The target was the helix-turn-helix type 11 domain-containing protein from Candidatus Roizmanbacteria.

Target sequence, possibly a single domain of the protein: MVTNTARKIQEYLIVHKQVTSKQLSEYLGISRQALFRHLPKLLAEGKIGKIGKPPVVFYQPPQRTYGREPVGNN

Starting nanobody (VHH) binder, numbered sequentially along the chain: QVQLVESGGGLVQAGGSLRLSCAASGITFSHYFMAWYRQDPGKQRALVARITYFGLTEYDDSVKGRFTISRDNAKNTVHLQMNSLKPEDTAVYYCNAYNLDDERDYWGQGTQVTVSS

This is the structural model for those sequences.
């Protein structure tokens, strides 16, 4: 079962695409230190992605297609 | 087992309003992004509006300010309030549920929206 915090991170990234840890911590209402306890698990599980190097690091959804076209006609 | 049932489509005059509803069953609603897509003849389905479990929304630019997506997690329903309708909004509208964890999509059968000039 995914925690509410982990789910909120995933949802935010899907909607806003590329965001910083500051933007995530502000959205969640937690410190960046607290946020960094959640991010490694999500990265390791492939639930979110990361691009760039310090000091310019962005978090993003994993590379996949959401709401894919169904096969054939209805 | 999973079932999405759309309702609320029909014929309406330009400038009018419709409210589409989608009732979902057989899913754990909290695990799903809900969305409305439209399909024009000969085209692929296109996203109109999406809402996450915690209420984040995304809209196609052509409907911003006119359409509002909402969900009731207790009742397993999602709605699309369509205001200021234009003839170009004419399409079949589909309810979609996307499971973020297993990446599966579910679709309703579609409801026709026709906007006359």
């Amino acid at each position: 079962m995914v925690t509410n915090t982990a789910r909120k991170i995933q949802e935010y990234l899907i909607v806003h695409k590329q965001v910083t840890s500051k933007q995530l911590s502000e959205y969640l209402g937690i410190s960046r230190q607290a946020l960094f306890r959640h991010l490694p698990k999500l990265l390791a599980e492939g639930k979110i992605g990361k691009i760039g190097k310090p000091p310019v690091v962005f978090y993003q959804p994993p590379q996949r297609t959401y709401g894919r076209e169904p096969v054939g006609n209805n | 087992q999973v079932q999405l049932v759309e309702s609320g489509g029909g014929l309406v005059q330009a400038g009018g309003s419709l409210r589409l509803s989608c009732a979902a069953s057989g899913i754990t609603f909290s695990h799903y992004f809900m969305a409305w897509y439209r399909q024009d003849p000969g085209k692929q389905r296109a996203l109109v509006a999406r809402i996450t479990y915690f209420g984040l929304t995304e809209y196609d630019d052509s409907v911003k300010g006119r359409f509002t997506i909402s969900r009731d997690n207790a009742k397993n329903t999602v709605h699309l309030q369509m205001n200021s309708l234009k003839p170009e909004d004419t399409a079949v509208y589909y309810c979609n549920a996307y499971n973020l964890d297993d990446e599966r999509d579910y679709w309703g059968q579609g409801t026709q929206v026709t906007v006359s000039s």

All structures and binding outcomes described here were computed by a model, and none was measured.

The first variant changed binder serine 30 to asparagine, glutamate 58 to arginine and glutamate 103 to proline, and was predicted to impair binding. In the starting design, Ser30 in CDR1 grazed target Arg7, Glu58 in CDR2 formed a salt bridge with target Lys17, and Glu103 in CDR3 paired with target Arg64. The variant could not be placed reliably on the target. Removing these acidic partners and bringing an arginine near a lysine were plausible costs, though their effects could not be separated. The starting design remained the parent sequence.

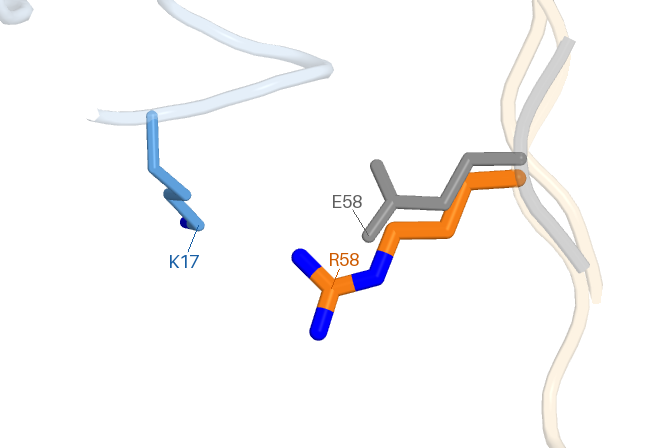
Glutamate 58 to arginine beside target Lys17, with the old side chain in gray, the new one in orange and the target residue in blue. These views use one predicted model apiece and draw its polar contacts as dashes; some don't hold up in repeat predictions, and the text doesn't count them.

Mutating aspartate 101 to asparagine in CDR3 was predicted to improve binding. The aspartate had formed a salt bridge with target Arg7, whereas the neutral amide lay against target Val2 and hydrogen-bonded to target Gln10. Target Arg7 found new partners, gaining a hydrogen bond with binder His31 and contact with binder Tyr53. Together these interactions apparently outweighed the lost charge pair, and the variant became the parent sequence.

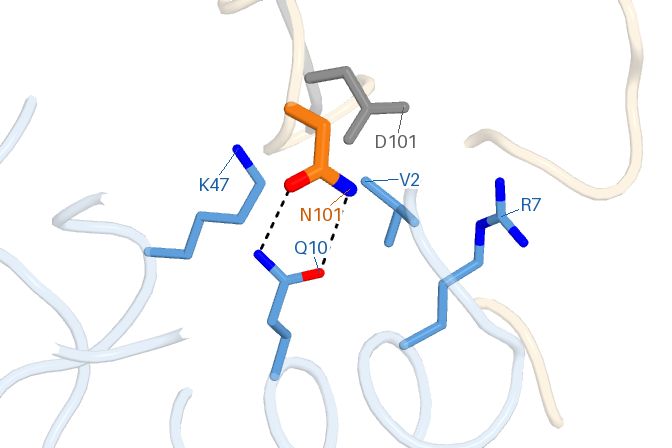
Aspartate 101 to asparagine, with target Val2, Arg7, Gln10 and Lys47.

Changing glutamate 58 to tryptophan, tyrosine 98 to phenylalanine and tyrosine 106 to leucine together was predicted to be very harmful. In the parent sequence, Glu58 paired with target Lys17 and Tyr98 in CDR3 rested against target Tyr66, while Tyr106 had no consistent partner. No dependable arrangement emerged for the new complex. Tryptophan could not have preserved the salt bridge, but the other mutations may also have contributed. None was kept.

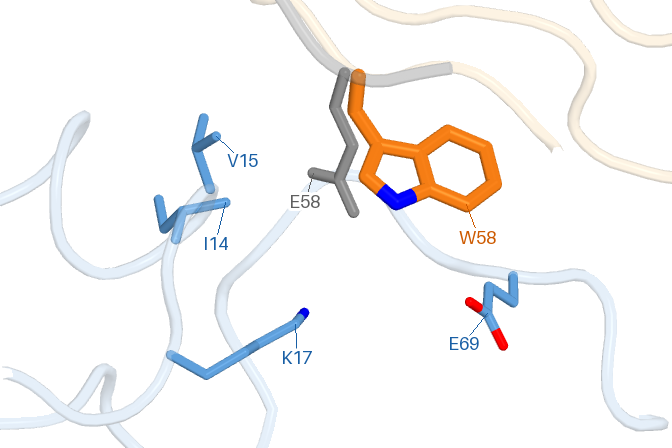
Glutamate 58 to tryptophan, with target Ile14, Val15, Lys17 and Glu69.

The mutation of tyrosine 53 to phenylalanine in CDR2 was predicted to impair binding severely and was discarded. Binder Tyr53 had leaned on target Arg7 and made a backbone hydrogen bond with target Glu11. Phenylalanine could in principle have done the same, yet the binder's position became uncertain. The contacts did not explain why losing only a hydroxyl mattered so much.

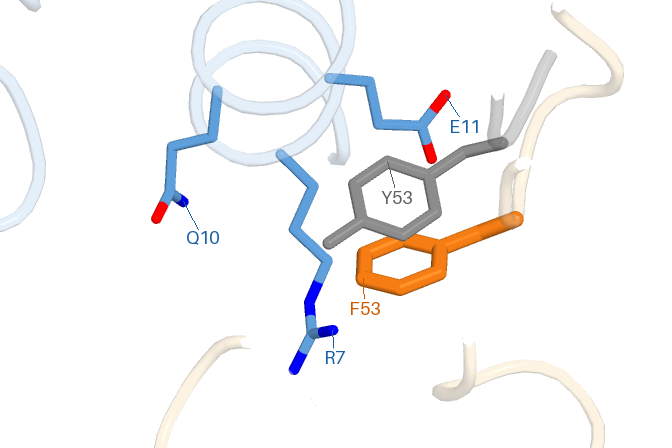
Tyrosine 53 to phenylalanine, with target Arg7, Gln10 and Glu11.

The next variant combined histidine 31 to asparagine and phenylalanine 33 to valine in CDR1 with phenylalanine 54 to histidine in CDR2, and was predicted to be helpful. Binder Asn31 preserved the hydrogen bond to target Arg7. The small Val33 only brushed target Ile14, where phenylalanine had covered both target Glu11 and Ile14. Binder His54 kept the old ring's contacts with target Arg7, Lys8 and Glu11, and its polar ring added hydrogen bonds to target Asn4 and Glu11.

Nearby, binder Arg50 and Tyr98 came against target Ile14, while binder Leu100 left it and gained a backbone hydrogen bond with target Gln10. Binder Tyr53 lost its contact with target Arg7 and its backbone bond with target Glu11. A ring capable of hydrogen bonding plausibly suited this polar stretch of helix, although the gain could not be assigned to any one mutation. All three entered the parent sequence.

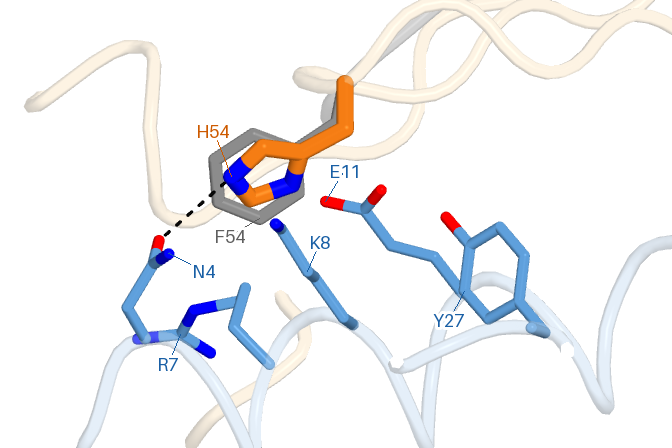
Phenylalanine 54 to histidine, with target Asn4, Arg7, Lys8, Glu11 and Tyr27.

Shortening arginine 50 to serine in CDR2 was predicted to do great harm to binding. Binder Arg50 had lain against target Ile14, with its positive charge close to that of target Lys17. Serine removed the potential repulsion, but the variant had no well-defined placement and was dropped. The arginine's long side chain may have contributed more than the nearby like charge cost.

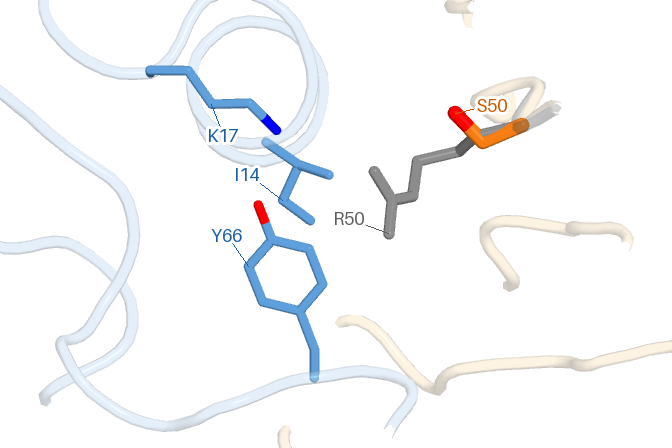
Arginine 50 to serine, overlaid on the parent's pose, with target Ile14, Lys17 and Tyr66.

Changing tyrosine 53 to serine was predicted to impair binding. Binder Tyr53 now made only marginal contact with target Glu11, whereas serine formed both side-chain and backbone hydrogen bonds with it. Binder Val33, Arg45 and Tyr98 gained contacts with target Glu11, Pro70 and Arg64, respectively. However, binder Leu56 parted from target Glu11, Tyr98 left target Ile14, and Leu100 lost its backbone bond with target Gln10. The new interactions seemingly failed to repay these losses, and the parent sequence was retained.

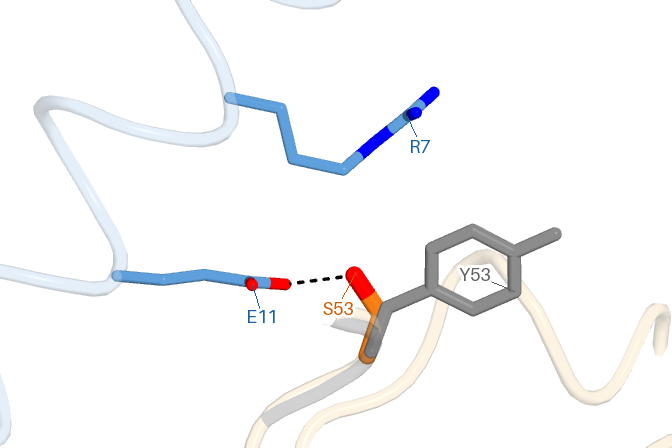
Tyrosine 53 to serine, with target Arg7 and Glu11.

A variant carrying arginine 50 to serine, tyrosine 53 to glutamine and tyrosine 98 to tryptophan was predicted to be highly harmful. In the parent sequence, Arg50 and Tyr98 both met target Ile14, Tyr98 also reached target Tyr66, and Tyr53 skimmed target Glu11. The new complex was too uncertain to interpret. Since Ser50 had been very damaging alone, this rejected variant revealed little about the other two mutations.

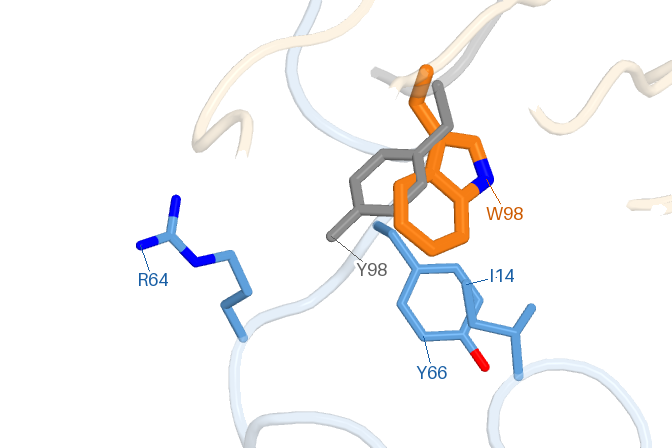
Tyrosine 98 to tryptophan, overlaid on the parent's pose, with target Ile14, Arg64 and Tyr66.

Mutation of histidine 54 to leucine was predicted to be harmful. Leucine still touched target Lys8 and Glu11 and kept the backbone bond with the latter, but lost the side-chain hydrogen bonds to target Asn4 and Glu11 and the contact with target Arg7. Binder Leu100 shifted its packing from target Gln10 to Ile14, which binder Tyr98 vacated, and binder Tyr53 regained a backbone bond with target Glu11. The result supported a preference for a polar ring here, and His54 stayed.

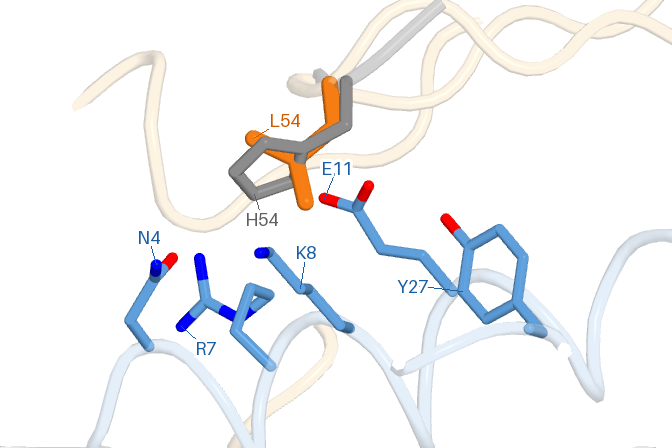
Histidine 54 to leucine, with target Asn4, Arg7, Lys8, Glu11 and Tyr27.

Enlarging asparagine 31 to tyrosine was predicted to impair binding greatly. Binder Asn31 had hydrogen-bonded to target Arg7, as had histidine before it. No trustworthy geometry was obtained with tyrosine, whose longer side chain may have been unable to fit and make the same bond. The parent sequence kept asparagine.

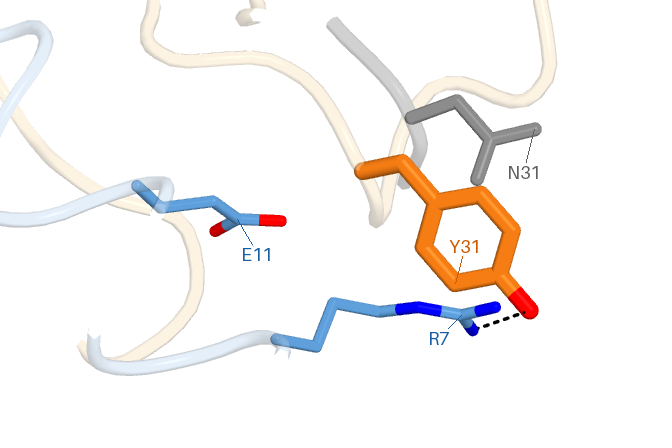
Asparagine 31 to tyrosine, with target Arg7 and Glu11.

The neighboring mutation, serine 30 to alanine, was predicted to be harmless but brought no clear gain. Both residues made only glancing contact with target Arg7, suggesting that the hydroxyl did little at this edge of the interface. The parent sequence was unchanged.

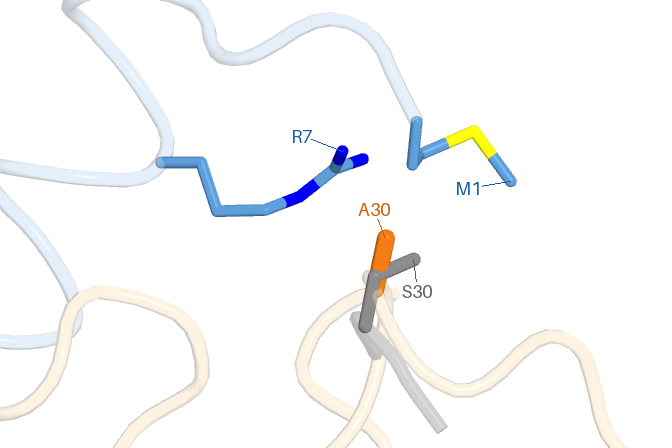
Serine 30 to alanine, with target Met1 and Arg7.

Together, tyrosine 53 to tryptophan, leucine 56 to threonine and aspartate 102 to tyrosine were predicted to impair binding severely. Binder Tyr53 and Asp102 had only light contacts, with target Glu11 and Lys47 respectively, but Leu56 in CDR2 had nestled among target Glu11, Tyr12, Val15 and Tyr27. A smaller, polar threonine would probably have covered that largely hydrophobic patch poorly. Without a reliable model of the complex or a separate test of each mutation, the cause remained open, and the variant was set aside.

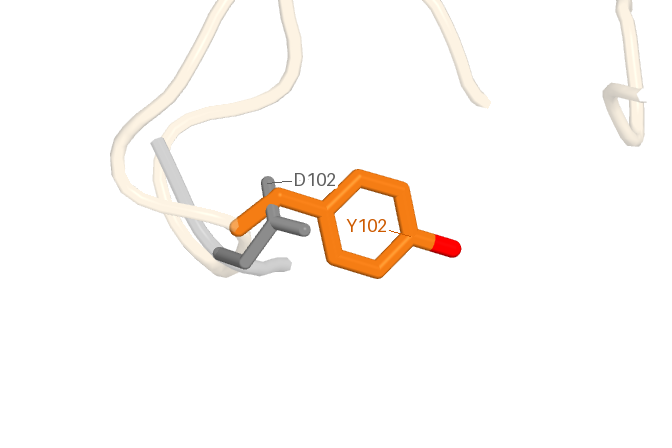
Aspartate 102 to tyrosine, overlaid on the parent's pose, with no target residue near enough to be drawn.

Changing threonine 52 to phenylalanine in CDR2 was predicted to be very harmful and was not carried forward. Binder Thr52 had sat against target Glu11 and hydrogen-bonded to it. The variant's orientation on the target was unresolved, but phenylalanine lacked the hydroxyl for such a bond, and its bulk may have crowded the target helix.

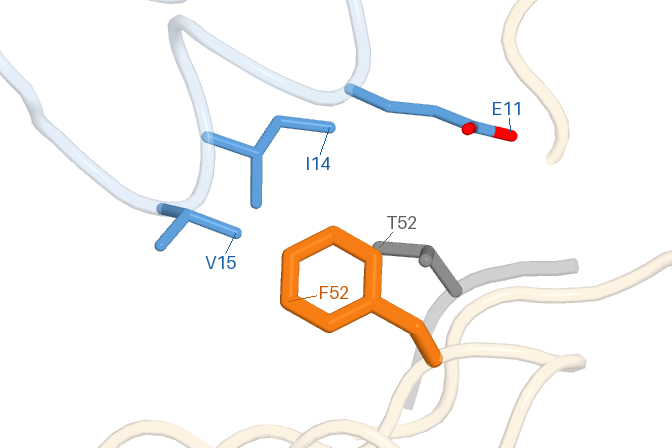
Threonine 52 to phenylalanine, with target Glu11, Ile14 and Val15.

In CDR3, glutamate 103 to leucine was predicted to improve binding. The glutamate's salt bridge with target Arg64 gave way to contact between leucine and target Lys47, plausibly along the lysine's hydrocarbon stem. Binder Asp105 took over the salt bridge, binder Tyr98 also met target Arg64, and Val33 settled against target Ile14. Binder Asn101 lost a backbone bond with target Lys47, and Trp107 lost contact with target Arg68. The exchange may have paid because it added packing while another acid supplied the charge partner. This variant became the parent sequence.

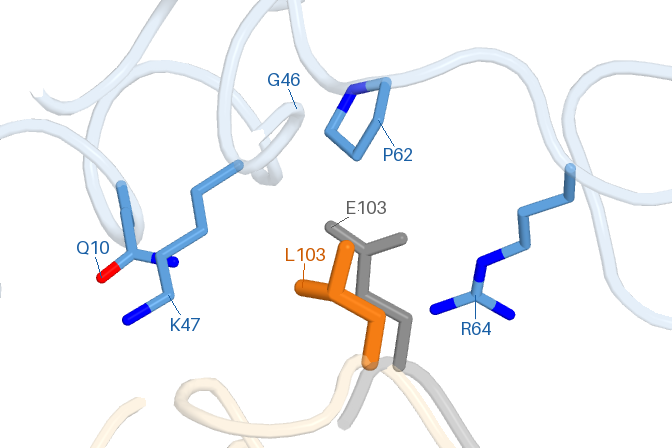
Glutamate 103 to leucine, with target Gln10, Gly46, Lys47, Pro62 and Arg64.

On this background, tyrosine 53 to isoleucine was predicted to be harmful. Where tyrosine had only grazed target Glu11, isoleucine pressed against target Arg7 and Glu11 and made a backbone bond with the latter. Meanwhile, binder Val33 lost its packing against target Ile14, as did Leu56 against target Glu11. As with serine, closer engagement at position 53 seemed to come at the expense of its neighbors, and tyrosine was retained.

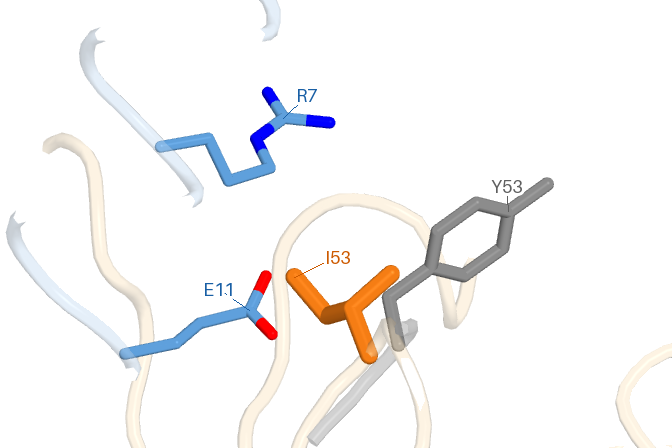
Tyrosine 53 to isoleucine, with target Arg7 and Glu11.

The combination of serine 30 to glutamine, leucine 100 to arginine and leucine 103 to tyrosine was predicted to impair binding greatly and was rejected. In the parent sequence, Ser30 now had a backbone bond with target Arg7, Leu100 lay across target Arg7 and Gln10, and Leu103 met target Lys47. The variant's contacts could not be established. An arginine beside target Arg7 might have been repelled, but that mutation was not tested alone.

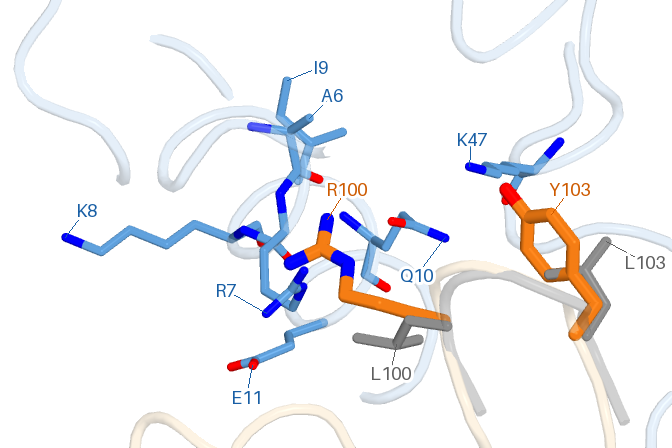
Leucine 100 to arginine and leucine 103 to tyrosine, overlaid on the parent's pose, with target residues including Arg7, Gln10, Glu11 and Lys47.

By itself, leucine 100 to glutamine was predicted to be highly harmful. Binder Leu100 had combined packing against target Arg7 and Gln10 with a backbone hydrogen bond to the latter, and with glutamine the model found no convincing fit. Although those target residues were polar, their carbon-rich stems may have called for a nonpolar partner. Leucine stayed in the parent sequence.

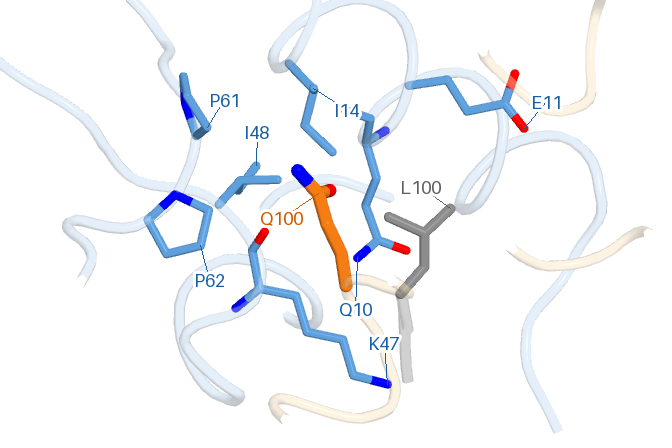
Leucine 100 to glutamine, overlaid on the parent's pose, with target residues including Gln10, Glu11, Ile14 and Lys47.

Mutating serine 30 to tyrosine was predicted to leave binding about the same. The backbone hydrogen bond with target Arg7 was replaced by packing of the tyrosine against that residue. Taken with the alanine variant, this suggested a position tolerant of both small and large side chains. The mutation was not adopted.

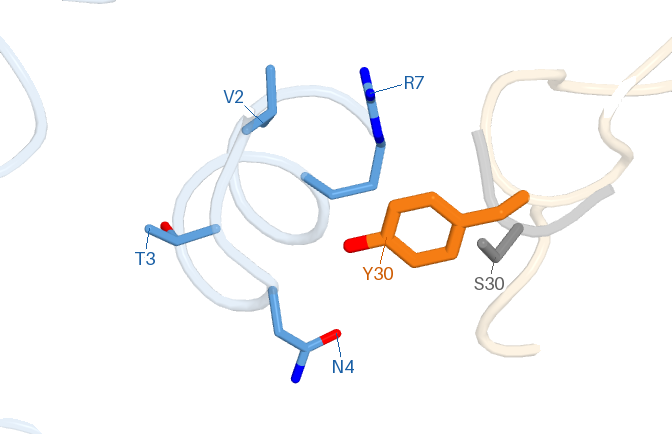
Serine 30 to tyrosine, with target Val2, Thr3, Asn4 and Arg7.

A variant with serine 30 to glycine, arginine 50 to methionine and leucine 100 to valine was predicted to impair binding severely and was not kept. Binder Gly30 preserved the backbone bond with target Arg7, and Val100 reproduced leucine's contacts with target Arg7 and Gln10. Met50 still touched target Ile14, without placing a positive charge near target Lys17 and Arg64. Binder Tyr53 gained a backbone bond with target Glu11, while Leu103 lost contact with target Lys47. These modest differences did not account for so large an effect.

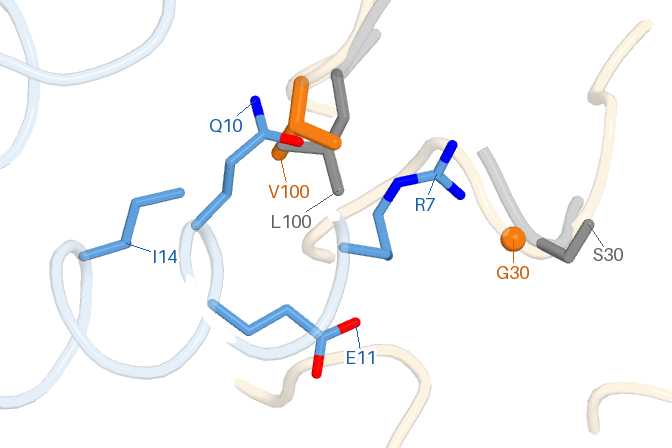
Leucine 100 to valine and serine 30 to glycine, with target Arg7, Gln10, Glu11 and Ile14.

The best design overall carried histidine 31 to asparagine, phenylalanine 33 to valine, phenylalanine 54 to histidine, aspartate 101 to asparagine and glutamate 103 to leucine. It was predicted to bind far better than the starting nanobody, and its interface was modelled with confidence.

Its sequence was: QVQLVESGGGLVQAGGSLRLSCAASGITFSNYVMAWYRQDPGKQRALVARITYHGLTEYDDSVKGRFTISRDNAKNTVHLQMNSLKPEDTAVYYCNAYNLNDLRDYWGQGTQVTVSS

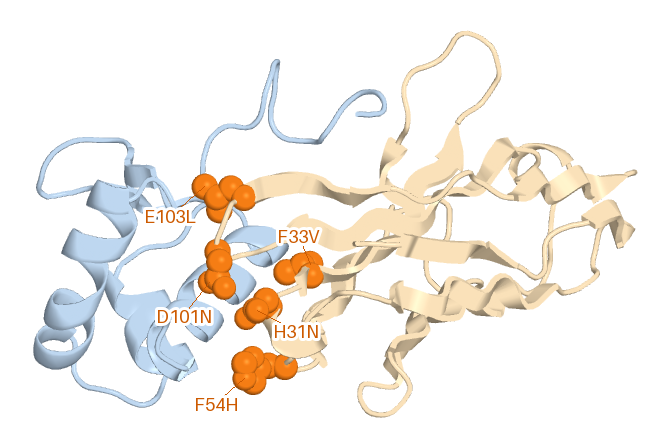
The whole final complex, with the target in pale blue, the binder in pale orange and the side chains that differ from the start as orange spheres.

Overall, the predictions favored a binder that matched both the polar and the hydrophobic parts of the target helix spanning Asn4 to Val15. The polar part was served by compact hydrogen-bonding side chains: binder Asn31 at target Arg7, Thr52 at target Glu11, and His54 at target Asn4 and Glu11. For packing, binder Leu56 covered target Tyr12, Val15 and nearby Tyr27, binder Val33, Arg50 and Tyr98 gathered around target Ile14, and Leu100 lay along target Arg7 and Gln10. Elsewhere in CDR3, the predictions preferred a neutral amide at 101 and leucine at 103 to the original acids. Binder Glu58 and Asp105 provided salt bridges to target Lys17 and Arg64, although neither was tested alone, and framework residues Tyr37 and Trp107 reached target Glu69 and Pro70.

The predictions argued against large aromatic residues at binder positions 31 and 52, shortening Arg50 to serine, replacing the polar ring at 54 with leucine, and making position 100 polar. They also favored keeping Tyr53 despite its sparse contacts, whereas position 30 accepted alanine or tyrosine without benefit. Against this target, neither an added hydrogen bond nor a removed like charge ensured better predicted binding, and the favored mutations were accompanied by new contacts at neighboring binder residues.